The target, the internal region domain of a Flavobacteriales signal transduction histidine kinase: MTSLTLAYFYFRESAKTEIELLQTEKEKEMLQQKILQKNLEPHFLFNNLSVLSGLVKKKPGEVEGFIADLSDVYRYYLTHSEKELVSLKEEIIFLEKYISLMKKRFGNAYSFEIKIDNQNGYIFPYSLQLCVENAIKHNRGSEQSPLKINIERKNAFVQIKNDFKPVDYTKGSGLGNQFLEKSYDINFGKKVTFSQNESEYIVEIPVI

The starting design, a 77-residue minibinder: DREKERRVDEFIEFLKKIFSGFGDDDSDFFFEFAKKYFKRHGFPKDEDDVDDEDDFLRAALRVLLRALEALEEVLED

Co-folded model of the target and the binder:
């Protein structure tokens, strides 16, 4: 093999590696853009403004807390918009604020339980919120038959379970299972697991 | 409390008016709003690139957050 042949081979492999790195960074940027667009979805904002309008009339003592929770949610979106990783503790605090907003919107149609005693480790930002959103989007709860959403630490993952109360159609498109799978694969090389039986839908999010 | 109710109603109408000029297509709505808003009013000093879509979306989040914080302050009085 001549020196020129070896030089050509090294140049080609170096160029291939650089192209692969640029493709990976481009994919990460696309994922970040989808998150920002999702976080600014007008339906989320207007639904919460509608709730706020109702609170002012029916429960004025809850107005300031609701605005603080909504502000905290948008502050979380802004501060984590470029991050690939967040502590599980921070995500849980955020999730509790998000659930507070959902309880004001949906009343007793949904029941949430968080059992995470070990909050060590890290996850992809918004993972728990997206699982809760998907549970609400694909199932119908009512005061007489609330949808139960359980969030629990199981060793190296967080398990999000909901009982199965399917709707006839989904309410438009949002960030789904493919987004979570892609985000974990690209950022951590880890697999998100989705499973379903006749009574429950289960998502398992790796803790890093 | 009637004054708080009026202030909240005014705030809600203000946000609805800002966002009402666009269709229900979520992917373009906030992006075009942010582009128009910052073209007209300028960016905060820490946001320099008008052409970066991610910068526009973060600026829109910052504006929304500032508006919510301002409402909190008004209601505390």
């Amino acid at each position: 093999m001549t020196s020129l042949t070896l030089a050509y081979f090294y140049f080609r492999e170096s160029a291939k590696t650089e192209i692969e790195l640029l493709q990976t960074e481009k994919e990460k940027e696309m994922l970040q853009q989808k998150i920002l667009q999702k976080n600014l979805e007008p339906h989320f904002l207007f639904n919460n403004l509608s709730v706020l309008s109702g609170l002012v009339k029916k429960k004025p003592g809850e107005v300031e807390g609701f605005i603080a929770d909504l502000s905290d949610v948008y502050r979380y979106y802004l501060t984590h918009s470029e991050k690939e990783l967040v502590s599980l503790k921070e995500e849980i605090i955020f999730l509790e604020k998000y659930i507070s907003l959902m309880k004001k919107r949906f009343g007793n149609a949904y029941s949430f339980e968080i059992k995470i005693d070990n909050q060590n480790g890290y996850i992809f930002p918004y993972s728990l919120q997206l699982c809760v959103e998907n549970a609400i989007k694909h199932n119908r709860g009512s005061e007489q038959s609330p949808l139960k959403i359980n969030i629990e630490r199981k060793n190296a993952f967080v398990q999000i379970k909901n009982d199965f109360k399917p709707v006839d159609y989904t309410k438009g498109s949002g960030l789904g299972n493919q987004f979570l799978e892609k985000s974990y694969d690209i950022n951590f090389g880890k697999k998100v697991t989705f499973s379903q039986n006749e009574s429950e839908y289960i998502v398992e999010i790796p803790v890093i | 409390d009637r004054e708080k109710e009026r202030r909240v109603d005014e705030f809600i109408e203000f946000l609805k008016k800002i966002f009402s000029g666009f269709g229900d297509d979520d992917s373009d709505f906030f992006f075009e709003f942010a582009k128009k808003y910052f073209k007209r009013h300028g960016f905060p000093k820490d946001e320099d690139d008008v052409d970066d879509e991610d910068d526009f979306l973060r600026a829109a989040l910052r504006v929304l957050l500032r508006a919510l914080e301002a409402l909190e302050e008004v209601l505390e009085d």

The site is mostly helical, running from target Q33 to E82. It offers hydrophobic side chains such as L40, F46, L49, V56, I67 and Y74, with charged ones such as E64, R75 and E82 among them. All structures and binding effects here are computed, not measured. Each trial edits the binder and is compared with the parent, the best design so far.

Is L68E something I'd regret ordering?

Prediction: Probably; binding gets worse. The edit replaces a leucine in binder helix 3 with a negative charge. Neither design settles into a reliable pose, so contacts cannot explain the loss.

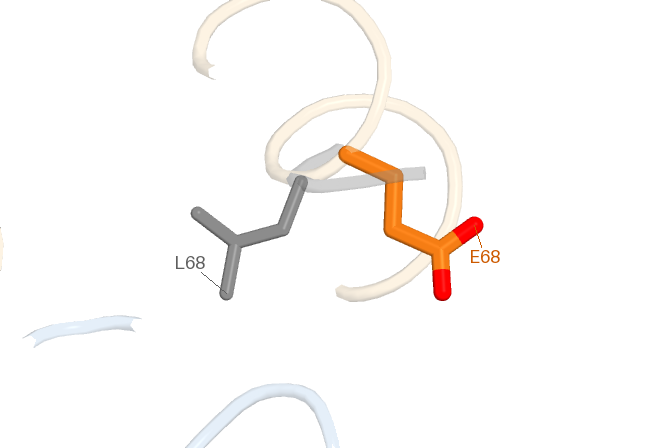
L68E, with no target residue near enough to draw; close-ups show old side chains in gray, new ones in orange and target residues in blue. Dashes in these pictures mark polar contacts in a single prediction; the text follows the consensus of the predictions, so the two can differ.

Does the F43M and L68N variant retain less affinity than the parent?

Prediction: Yes, it retains less. A binder loop loses an aromatic ring and position 68 turns polar. The placement remains uncertain, and the two effects cannot be separated.

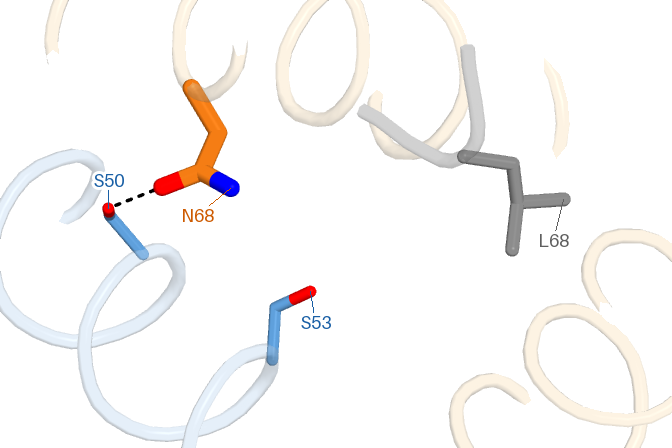
L68N with target S50 and S53.

Does L75K do anything to binding?

Prediction: Yes, it weakens it. Another helix 3 leucine gives way to a charged residue, again with no dependable pose to interpret. The starting design remains the parent.

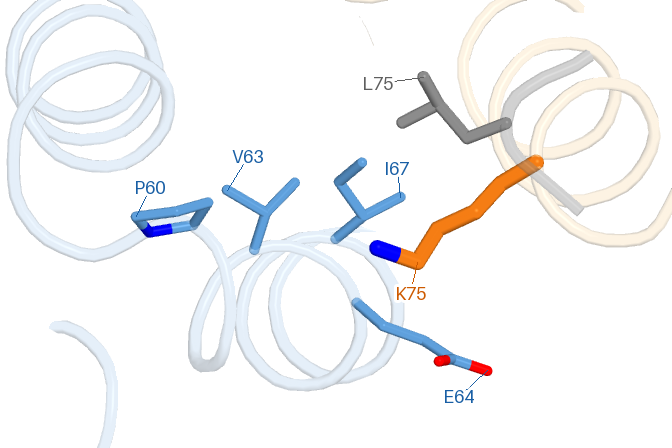
L75K with target P60, V63, E64 and I67.

Do L57R and E72R make a stronger or weaker binder?

Prediction: Stronger. A well-defined pose emerges, with binder R57 against target L36, Q37 and L40, and binder R72 against target I67 and A68. Arginine can lay its long stem on hydrophobic groups while keeping its charge in water, which may suit both spots. Neither helix 3 edit is tested alone, and both carry forward.

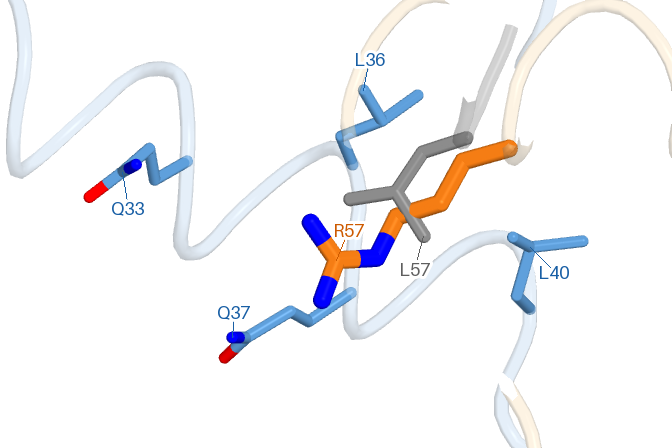
L57R with target Q33, L36, Q37 and L40.

Would the E5D and L15G variant outcompete the parent?

Prediction: No, it would plausibly lose by a wide margin. In the parent's helix 1, E5 rests on target V56 and L15 on target L49. Aspartate has less reach, and glycine both removes a side chain and tends to destabilize helices. Either could explain why the pose becomes unreliable.

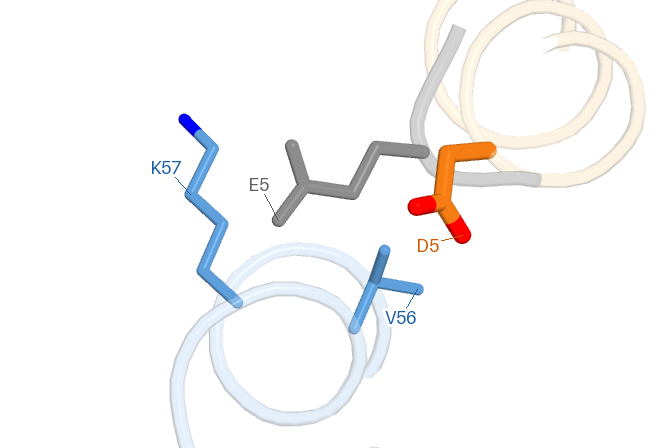
E5D with target V56 and K57.

Gain, loss or no change from F22M and L68Q?

Prediction: A large loss. Binder loop residue F22 had covered target P42, while binder L68 lay against target I67, L70 and S71. Giving up a ring and a leucine probably costs hydrophobic packing in both places, and no clear pose remains.

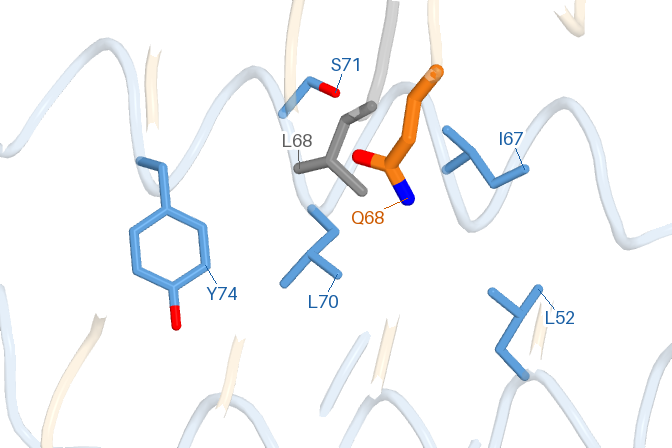
L68Q with target L52, I67, L70, S71 and Y74.

Would I regret ordering D9L?

Prediction: No, it improves binding. The aspartate in helix 1 only grazes target S53, whereas leucine packs against target S53, V56 and K57, probably a better partner for the valine. Elsewhere, binder K16, S20 and L75 pick up target L49, F46 and V63 respectively, while binder V8 leaves target L52 and binder F19 leaves target F46. D9L joins the parent.

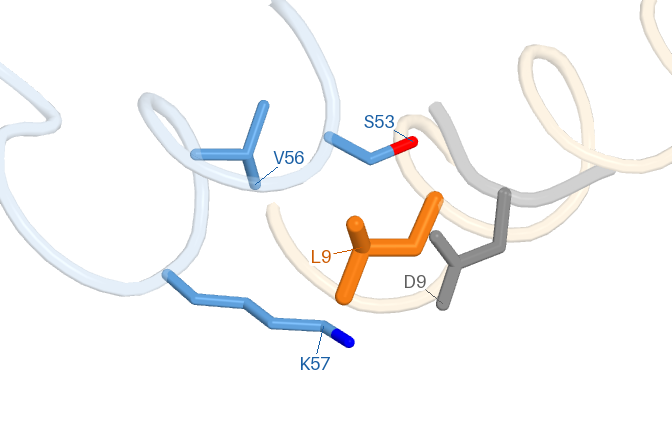
D9L with target S53, V56 and K57.

Does the L68N variant hold less affinity than this parent?

Prediction: Yes, far less. Binder L68 had been seated on target L70 and S71, and with asparagine the binder has no convincing placement. This edit comes alone, suggesting that a similarly sized polar group cannot stand in for leucine here.

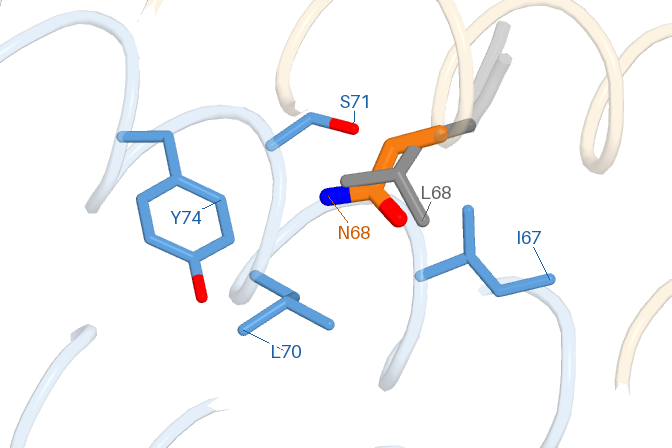
L68N with target I67, L70, S71 and Y74.

Do L9F and K16V change binding at all?

Prediction: Yes, they weaken it sharply. Binder L9 had touched target S53, V56 and K57, and binder K16 had reached target F46 and L49. The pose is now uncertain. Phenylalanine may be too bulky, or valine too short and poorly suited to a helix.

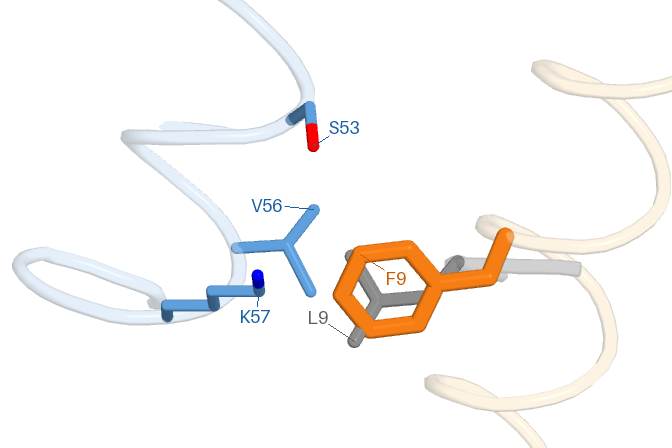
L9F with target S53, V56 and K57.

Is the L15M and E76M variant stronger or weaker than the parent?

Prediction: Stronger. Binder M15 keeps leucine's contact with target L49 and adds F46. In helix 3, E76 had sat near target E64, like charge against like; M76 packs on that residue instead. Longer reach and relieved repulsion could both help.

Binder V8 also regains target L52, and binder F19 meets target P42 and F46, though binder L9 loses target S53 and K57, and binder K16 loses target L49. Both edits are kept.

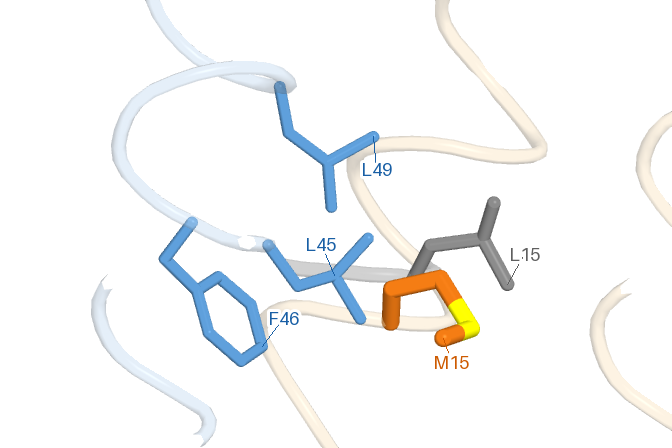
L15M with target L45, F46 and L49.

Would D54E with L64A beat the parent to the target?

Prediction: No, it would likely lose badly. In helix 3, D54 had leaned on target Q33 and L36, and L64 on target L45 and Y74. Neither replacement holds a stable contact. Binder F19 gains target L45, but binder L75 slips off target E64. Alanine may leave a hydrophobic gap, although D54E could share the blame.

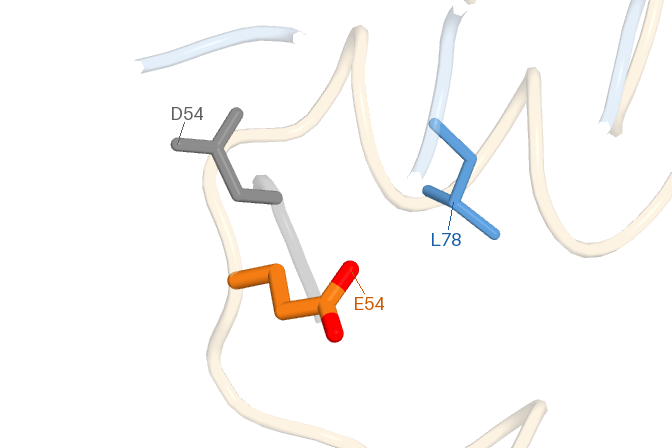
D54E with target L78.

Gain, loss or no change from A70Q?

Prediction: Essentially no change. Neither side chain at this helix 3 position consistently touches the target, which probably explains the tolerance. The parent keeps its alanine.

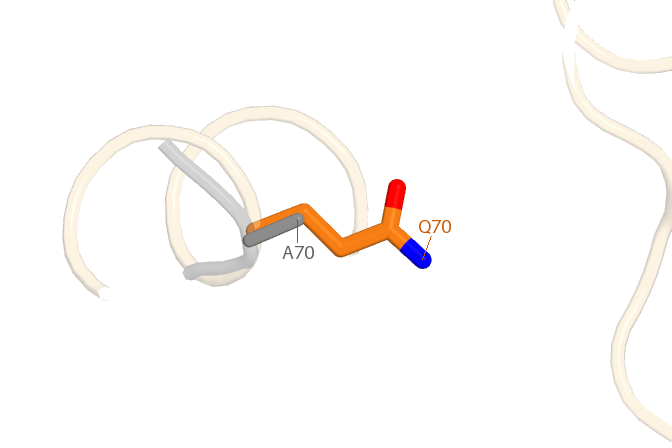
A70Q, with no target residue near enough to draw.

Is V8F with F29Y an order I'd regret?

Prediction: Probably; binding gets worse. Binder F8 retains valine's contacts with target L52 and V56 and adds V63 and I67. In helix 2, however, F29 had packed on target P42, L45 and F46, and Y29 has no lasting contact.

Binder F19 also loses target P42 and F46, and binder F30 loses target L40. Binder L9 regains target S53, and binder K16 gains target L49 and a hydrogen bond to S50, yet these do not compensate. Tyrosine's hydroxyl may disrupt the hydrophobic cluster, or the larger F8 may shift the binder.

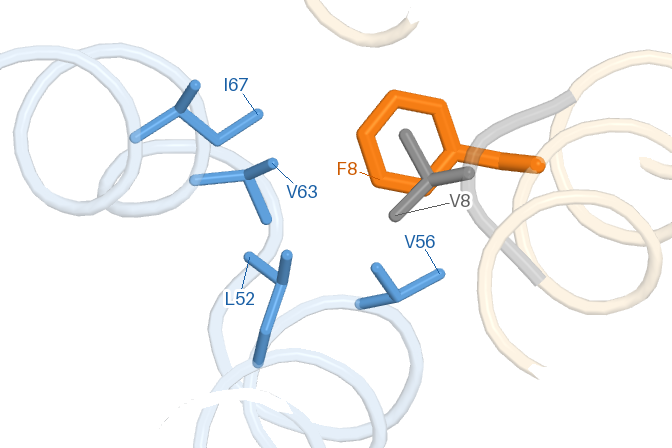
V8F with target L52, V56, V63 and I67.

Does L68Q leave less affinity than the parent has?

Prediction: Yes, much less. Leucine's packing on target I67, L70 and S71 gives way to an unresolved pose. Glutamine is longer than asparagine and fails too, which points to polarity as the problem.

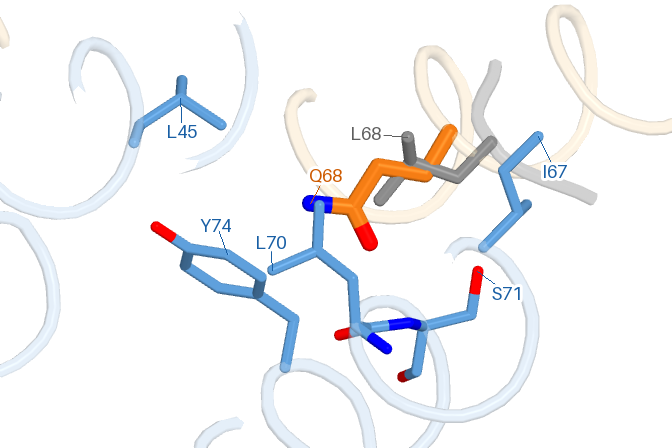
L68Q with target L45, I67, L70, S71 and Y74.

Do F30L and L68R have any effect on binding?

Prediction: Yes, they weaken it greatly. Binder F30, in helix 2, had covered target L40, P42 and L45, and binder L68 had covered target I67, L70 and S71. No trustworthy pose survives. A charge at 68 fits the earlier losses there, so the cost of shrinking F30 is unknown.

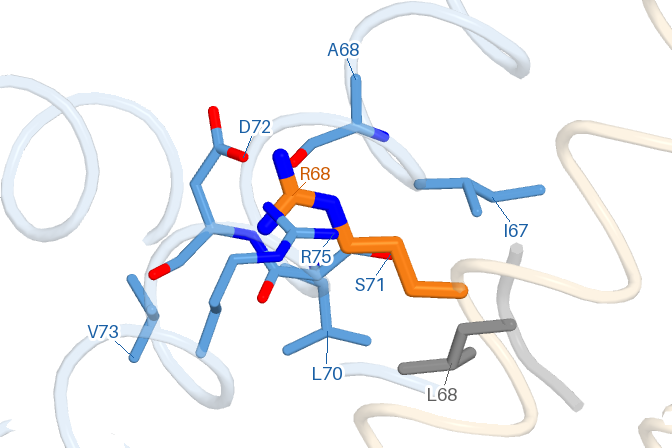
L68R with target residues including I67, L70, S71 and R75.

Is the F56R variant a stronger or weaker binder?

Prediction: Stronger. Neither residue at this helix 3 position makes a persistent contact with the target, so contacts do not explain the gain. Arginine may simply suit this acidic stretch of the binder better. The edit is kept.

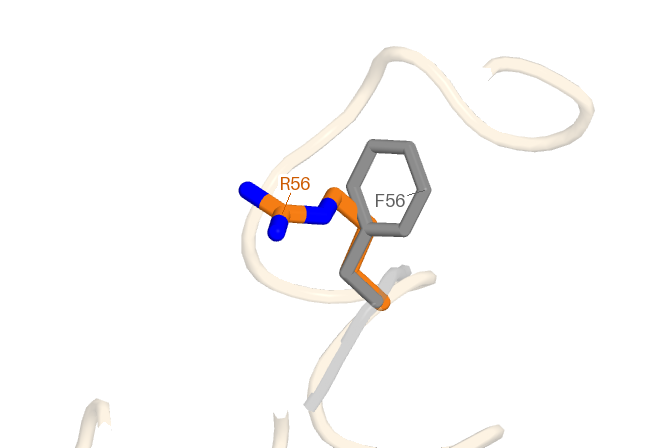
F56R, with no target residue near enough to draw.

The best design carries D9L, L15M, F56R, L57R, E72R and E76M. It is predicted to bind far better than the start, with a confidently modelled interface.

Its sequence: DREKERRVLEFIEFMKKIFSGFGDDDSDFFFEFAKKYFKRHGFPKDEDDVDDEDDRRRAALRVLLRALEALREVLMD

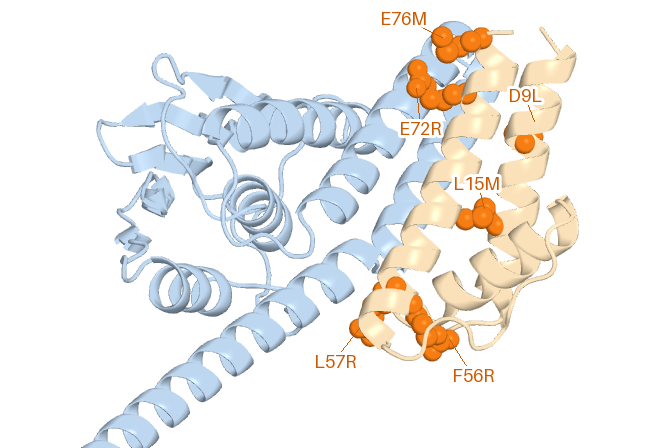
The final complex, with the target pale blue, the binder pale orange and side chains that differ from the start as orange spheres.

For this target, the predictions favor a broad hydrophobic face. On binder helix 1, V8, L9, I12 and M15 cover the target stretch from F46 to V56. Binder F19, F29 and F30 gather aromatic rings around target P42. On helix 3, leucines 61, 64, 65, 68, 71 and 75 follow the target from V63 to L78.

Around that face, the models favor long side chains with suitable charges. Binder R57 lies across target L36 and L40, and M76 avoids placing an acid beside target E64. Salt bridges join binder R58 to target E82, binder E69 to target R75, and binder R72 to target E64.

The clearest thing to avoid is a polar or charged residue at binder position 68, since every one tried lowers predicted binding. Lysine at 75 is also disfavored. Shrinking positions 15 or 64, enlarging 8 or 9 to phenylalanine, and replacing F29 or F30 all deserve caution, though that evidence comes only from paired edits.